# Designing a nanobody against a nuclear transport factor 2 family protein

The target is a nuclear transport factor 2 family protein from Alphaproteobacteria.

Target sequence: MLIYTEMEAAMRTDDADRYAALLAENFEYVRHKSQDTIGREAMRNLLTKVWRPGNRTIEDLRCLYENDDILVVHTTLSFASGSREGAMIVHHKRDGLIVRAESGVSDLSDGARPGSVPQRIPTHSAAPGSGPIPHETSI

Starting nanobody (VHH) sequence: QVQLVESGGGLVQSGDSLRLSCTASGRTSLIDVTGWYRQAPGKRRELVADIFQNGSLEYADSVKGRFTISRDNTKDTVYLQMNSLKPEDTAVYYCNAVMERDIREYWGKGTQVTVSS

Residues are numbered sequentially along each chain, not by an antibody scheme. The site on the target includes helical residues M43, L46, K49 and V50, strand residues Y29, R31, F79, S83 and E85, and neighbouring loops. The starting binder reaches it with all three complementarity-determining regions (CDRs) and part of its framework.

Nothing here is measured in a laboratory: every structure and every effect on binding is a computed prediction. Each design is made from, and compared with, the best one so far, called the template.

## 1. L30W in CDR1

The binder's L30 only grazes the target's S83. Once L30W is introduced, the nanobody is predicted to become a tighter binder. The tryptophan lightly touches the target's H135. Its larger ring may cover more surface, but so faint a contact does not explain the gain. W30 joins the template.

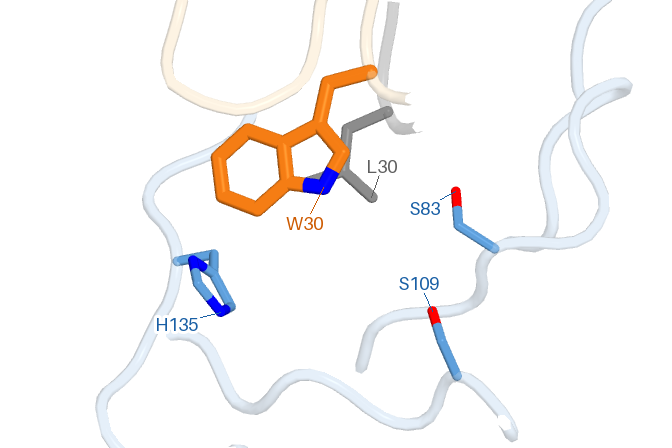
L30W near the target's S83, S109 and H135, with the old side chain gray, the new one orange and target residues blue. Dashes in these pictures mark polar contacts in a single prediction; the discussion ignores those that don't recur across predictions.

## 2. E100Y in CDR3

The binder's E100 lies against the target's V50, F79 and S138, hydrogen-bonds to W51 and S138, and forms a salt bridge with R56. In the prediction, E100Y appears detrimental to binding. Tyrosine packs among the target's L47, V50, W51, L77 and F79, but the polar links vanish and the binder shifts. The added hydrophobic contact probably cannot repay these losses. E100 stays.

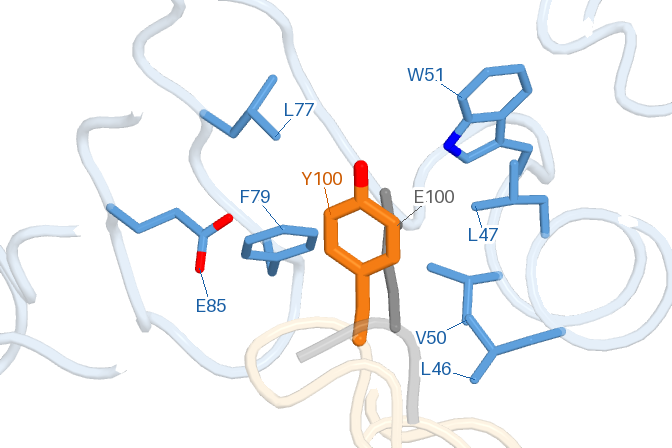
E100Y with the target's L47, V50, W51, L77 and F79.

## 3. D102Y in CDR3

The binder's D102 has only glancing contact with the target's R31, E136 and T137. Following D102Y, the modelled complex is much less stable. Tyrosine merely brushes R31, while the binder's neighbouring R101 loses a salt bridge to the target's D107. The aspartate may help shape the loop, although its own contacts leave the size of the drop unexplained. D102 is retained.

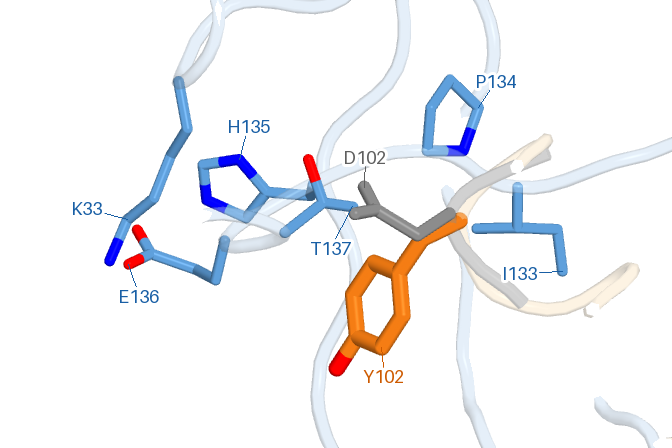
D102Y beside the target's K33 and residues I133 to T137.

## 4. R104K in CDR3

The binder's R104 rests against the target's R31, despite their shared positive charge, and hydrogen-bonds to S34. If R104K is made, the binder is expected to bind far worse. No reliable binding arrangement emerges, so there are no new contacts to interpret. Lysine keeps the charge but lacks arginine's flat guanidinium group, which can both stack on another arginine and donate hydrogen bonds. The template keeps R104.

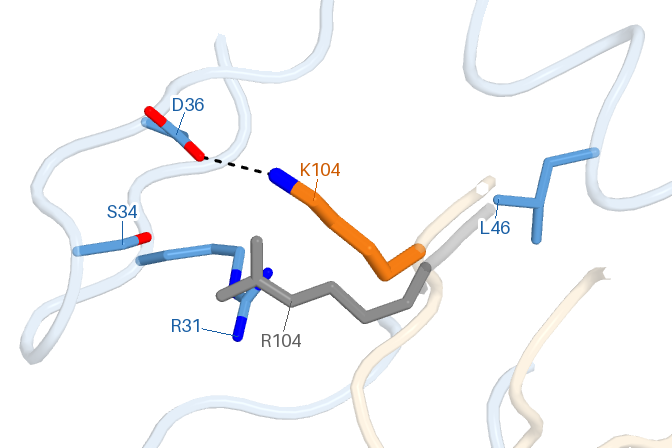
R104K with the target's R31, S34, D36 and L46.

## 5. I103P in CDR3

The binder's I103 nestles among the target's Y29, I38, M43, L46 and S138, and its backbone hydrogen-bonds to R31. Relative to the template, I103P makes the predicted interaction weaker. Proline holds on to Y29 and M43 only. Its compact ring probably underfills this hydrophobic patch, and its restricted backbone, which has no amide hydrogen, no longer bonds to R31. I103 remains.

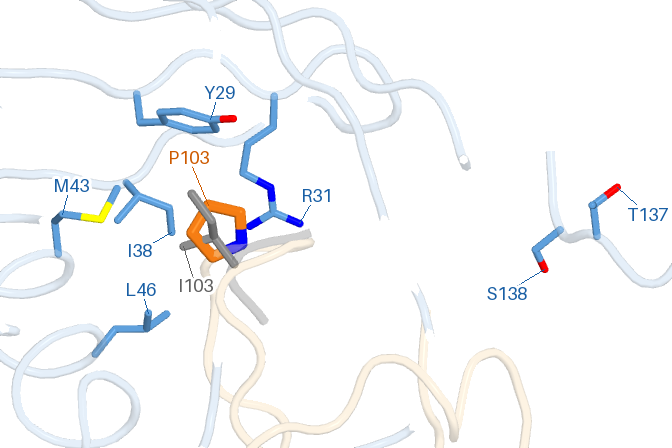
I103P among the target's Y29, R31, I38, M43 and L46.

## 6. R104D in CDR3

This mutation reverses the charge of the binder's R104, which contacts the target's R31 and S34. For the R104D variant, the predicted affinity declines. Aspartate does form a salt bridge with R31, but the packing against that residue and the hydrogen bond to S34 are gone. Arginine's reach and shape seem to be worth more than an opposite charge, and it stays.

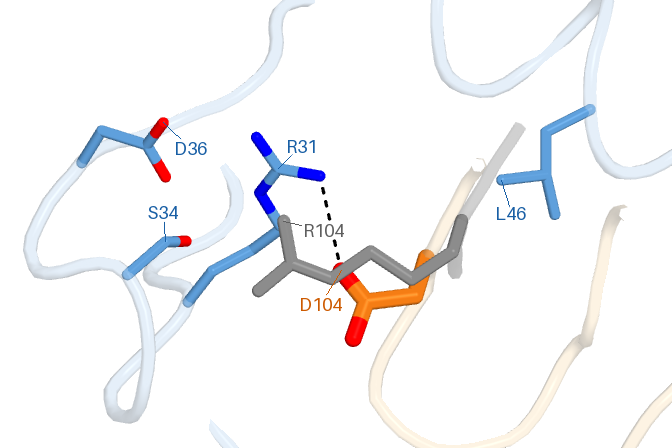
R104D with the target's R31, S34, D36 and L46.

## 7. R27E in CDR1

The binder's R27 sits near another positive side chain, the target's K33. Once R27E is introduced, the nanobody is predicted to be neither a tighter nor a weaker binder. Glutamate pairs with K33, while contacts elsewhere are both gained and lost. The new salt bridge may be too exposed to water to contribute much. The mutation is not carried forward.

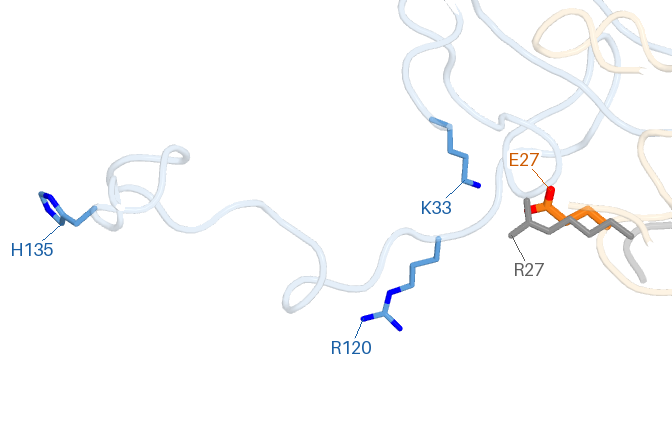
R27E near the target's K33, R120 and H135.

## 8. D32Q in CDR1

The binder's D32 lies against the target's V50. In the model, D32Q appears beneficial to binding. Glutamine keeps that contact, reaches the target's F79 and gains a backbone hydrogen bond to N55. Nearby, the binder's S29 now hydrogen-bonds to the target's S83, and W30 meets F79. A neutral polar group is probably easier than a carboxylate to bury beside valine and phenylalanine. The template now carries W30 and Q32.

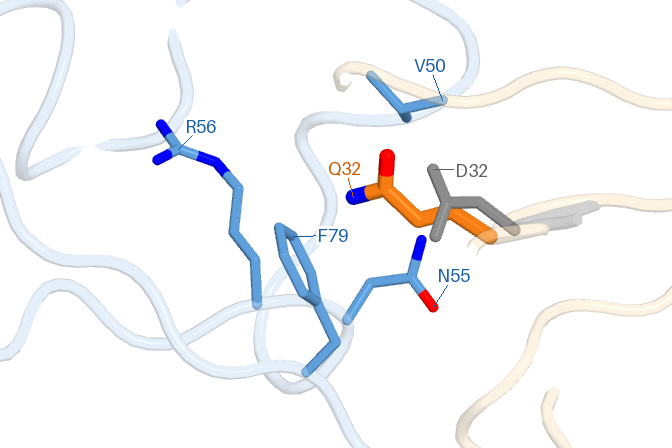
D32Q with the target's V50, N55, R56 and F79.

## 9. R104N in CDR3

Here a short, neutral amide replaces the binder's R104, the partner of the target's R31 and S34. Following R104N, the complex is computed to be less stable. Asparagine barely reaches the target's R31 and L46 and makes no bond to S34. Removing the like charge apparently does not compensate for the lost contact. R104 is kept.

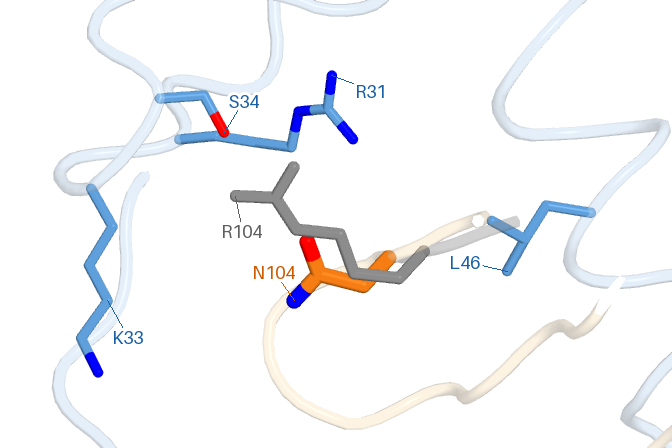
R104N near the target's R31, K33, S34 and L46.

## 10. I103T in CDR3

In the current template, the binder's I103 packs against the target's Y29, I38, M43 and L46, with its backbone bonded to R31. If I103T is made, binding is predicted to be much worse. Threonine retains only L46, the binder moves, and its S29 loses hydrogen bonds to the target's S81 and S83. Threonine is branched like isoleucine but smaller and polar, so, as with proline, the patch is probably left poorly covered. Isoleucine stays.

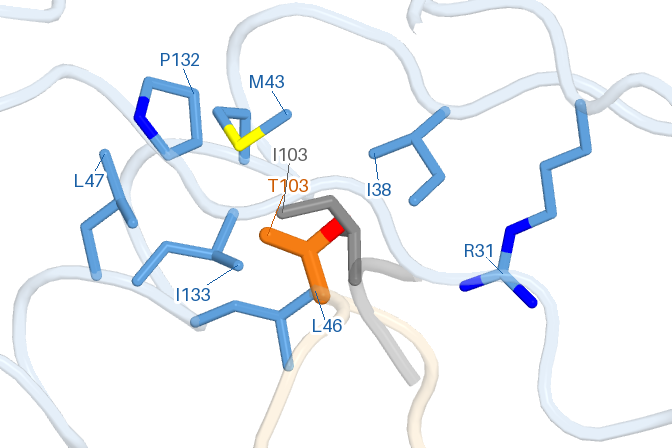
I103T with the target's R31, I38, M43, L46 and L47.

## 11. Q32E in CDR1

The binder's Q32 touches the target's V50 and F79 and makes a backbone hydrogen bond to N55. Relative to the template, Q32E makes the modelled interaction far weaker. Glutamate still touches V50 and F79, but the bond to N55 disappears, as do bonds from the binder's Q53 to the target's A80 and S81. Since the two side chains are nearly identical in size, negative charge is the likely cause. Q32 is retained.

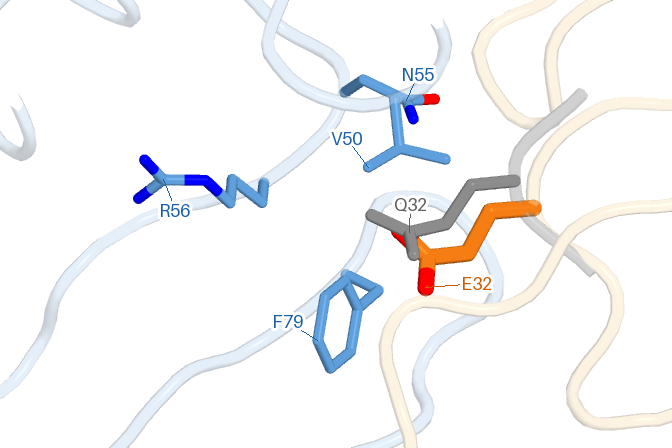
Q32E with the target's V50, N55, R56 and F79.

## 12. R104T in CDR3

A small hydroxyl-bearing residue now takes the place of the binder's R104, which packs against the target's R31 and bonds to S34. For the R104T variant, the computed affinity falls. Like asparagine, threonine only skims the target's R31 and L46, and it is probably too short to reproduce arginine's contacts. The template is unchanged.

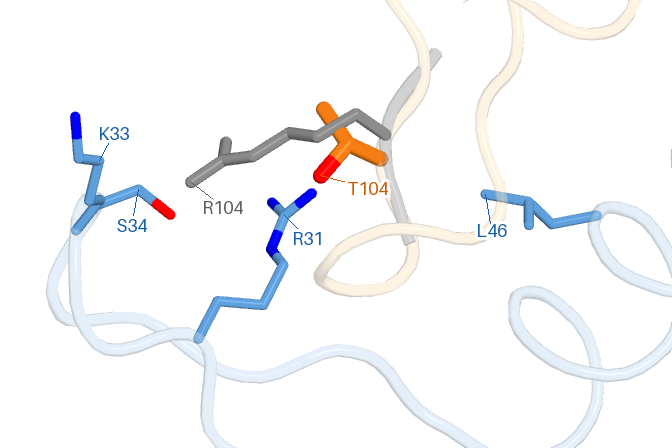
R104T near the target's R31, K33, S34 and L46.

## 13. N54L in CDR2

The binder's N54 hydrogen-bonds to the backbone of the target's P53 and lies against G54 and N55. Once N54L is introduced, the nanobody is expected to bind about as tightly as before. Leucine keeps only the G54 contact. The binder shifts, losing its S29 hydrogen bonds while its E100 gains contact with the target's F79. These changes may offset one another, and the asparagine's bond seems dispensable. With no clear gain, N54 stays.

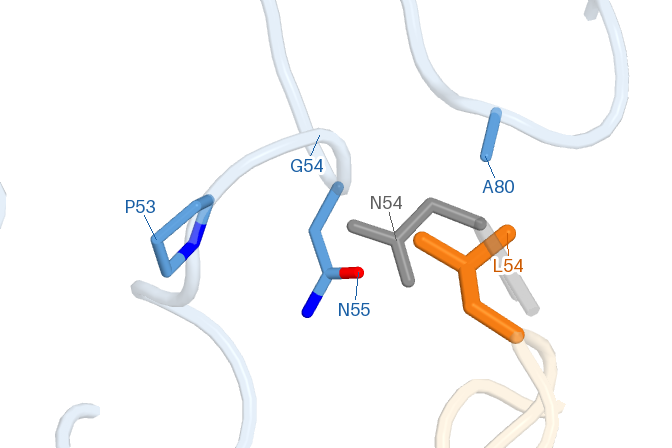
N54L beside the target's P53, G54, N55 and A80.

## 14. S29N in CDR1

The binder's S29 bonds through its backbone to the target's S81 and S83, and through its side chain to S83. In the prediction, S29N appears inconsequential for binding. Asparagine reproduces the same pattern, probably because the backbone does much of the work and either polar side chain can reach S83. The template keeps S29.

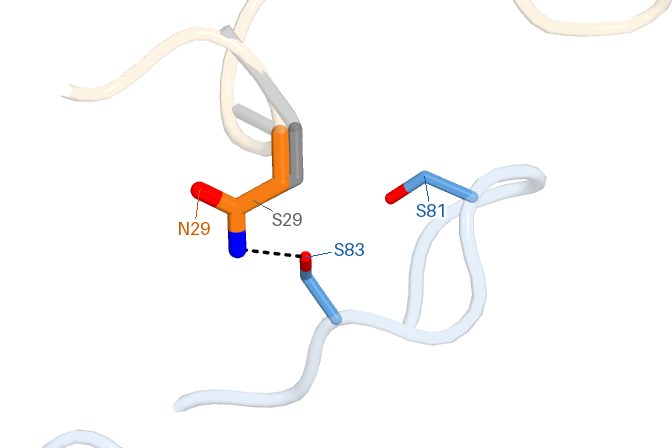
S29N with the target's S81 and S83.

## 15. R104F in CDR3

This design puts an aromatic ring in place of the binder's R104, beside the target's R31 and S34. Following R104F, the predicted complex is far less stable. Phenylalanine packs against R31 but cannot hydrogen-bond to S34, and the binder's Q32 and F52 lose contact with the target's N55. A flat surface alone is apparently insufficient, just as positive charge alone is with lysine. Arginine, which combines these with hydrogen bonding, remains.

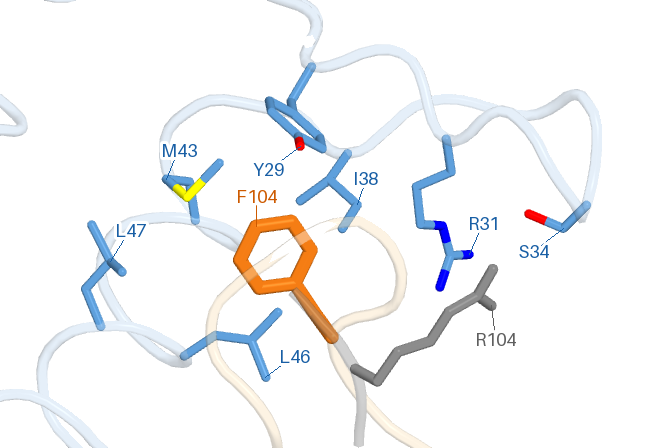
R104F with the target's Y29, R31, S34, I38 and L46.

## 16. R101L in CDR3

The binder's R101 forms a salt bridge with the target's E85 and touches V105. If R101L is made, the binder is predicted to bind much worse. Leucine packs against the target's L77, E85, G86, A87 and V105, but the salt bridge is lost, and the binder's R104 lets go of the target's R31 and S34. Covering the acidic E85 without balancing its charge is probably costly. R101 is kept.

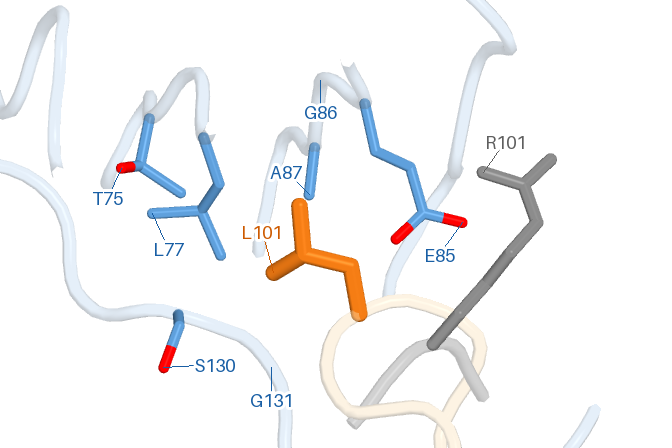
R101L with the target's L77, E85, G86 and A87.

## 17. Q32S in CDR1

The binder's Q32 rests on the target's V50 and F79, with a backbone hydrogen bond to N55. Relative to the template, Q32S makes the predicted interaction stronger. Serine gives up that packing but hydrogen-bonds to N55 through its side chain. The binder shifts: its S29 releases the target's S81 and S83, while its E100 reaches F79 and bonds to S81. Both neutral residues at position 32 bond to N55 and outperform the acidic ones, suggesting that uncharged polarity matters more than length. S32 enters the template.

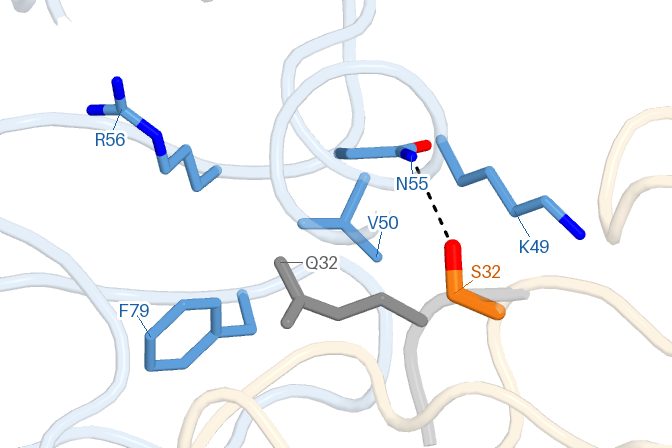
Q32S with the target's K49, V50, N55, R56 and F79.

## 18. Q53A in CDR2

In this template, the binder's Q53 only lightly touches the target's N55 and A80. For the Q53A variant, the predicted affinity declines sharply. Alanine packs against A80 and S81 and makes a backbone hydrogen bond to N55, but the binder moves again. Its S32 loses the bond to the target's N55, and its D50 loses a salt bridge with K49. Glutamine may act as a spacer that preserves the more favorable orientation, and it stays.

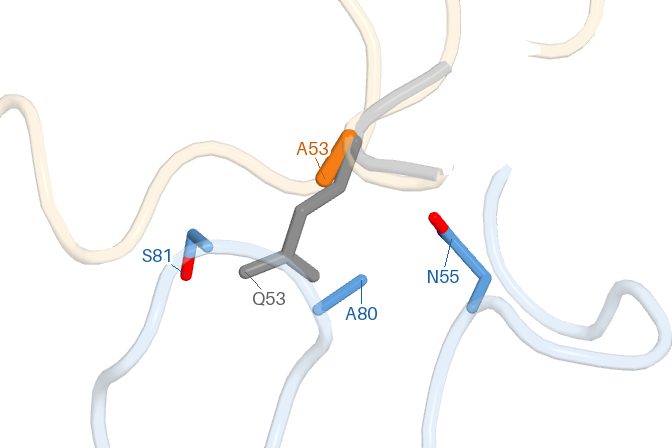
Q53A near the target's N55, A80 and S81, with the old binder superimposed on the new pose.

## The final design

The best design is number 17, which differs from the start by L30W and D32S, the latter reached by way of glutamine. It is predicted to bind far better than the starting nanobody, and its interface is modelled with confidence.

Final sequence: QVQLVESGGGLVQSGDSLRLSCTASGRTSWISVTGWYRQAPGKRRELVADIFQNGSLEYADSVKGRFTISRDNTKDTVYLQMNSLKPEDTAVYYCNAVMERDIREYWGKGTQVTVSS

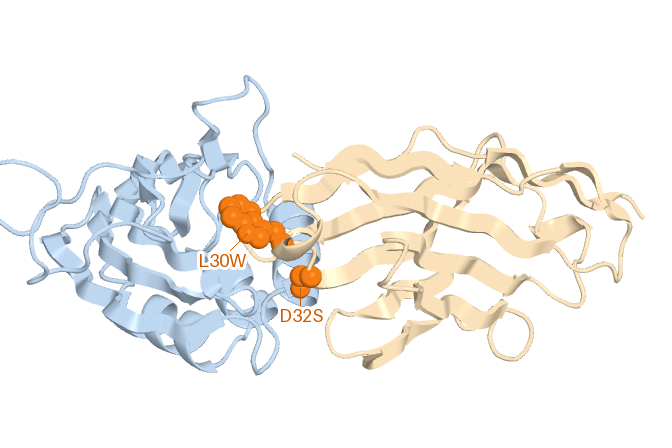
The final complex, with the target pale blue, the binder pale orange and the side chains that differ from the start shown as orange spheres.

## What this target wants from a binder

The predictions favor an interface anchored by the binder's CDR3. Position 103 needs a sizeable hydrophobic side chain, here isoleucine, to cover the target's Y29, I38, M43 and L46. R101 supplies a positive partner for the target's E85 and D107, and E100 hydrogen-bonds to its S81 and S83. At the binder's position 104, arginine outperforms every replacement tried, even though it lies against the target's positive R31.

In CDR1, the predictions favor tryptophan over leucine at position 30, against the target's S83, and a neutral polar residue at 32, preferably serine, bonded to the target's N55. The binder's positions 27, 29 and 54 tolerate the substitutions tried. Its Y37 and D50 engage the target's K49, and its E58 pairs with R52, although none of these is tested by mutation.

The models argue against an acidic residue at the binder's position 32, a smaller residue at 103, and trading the charged contacts of E100 or R101 for hydrophobic packing. They also favor keeping Q53 and D102, whose replacement is predicted to be costly even though they touch the target only lightly when tested.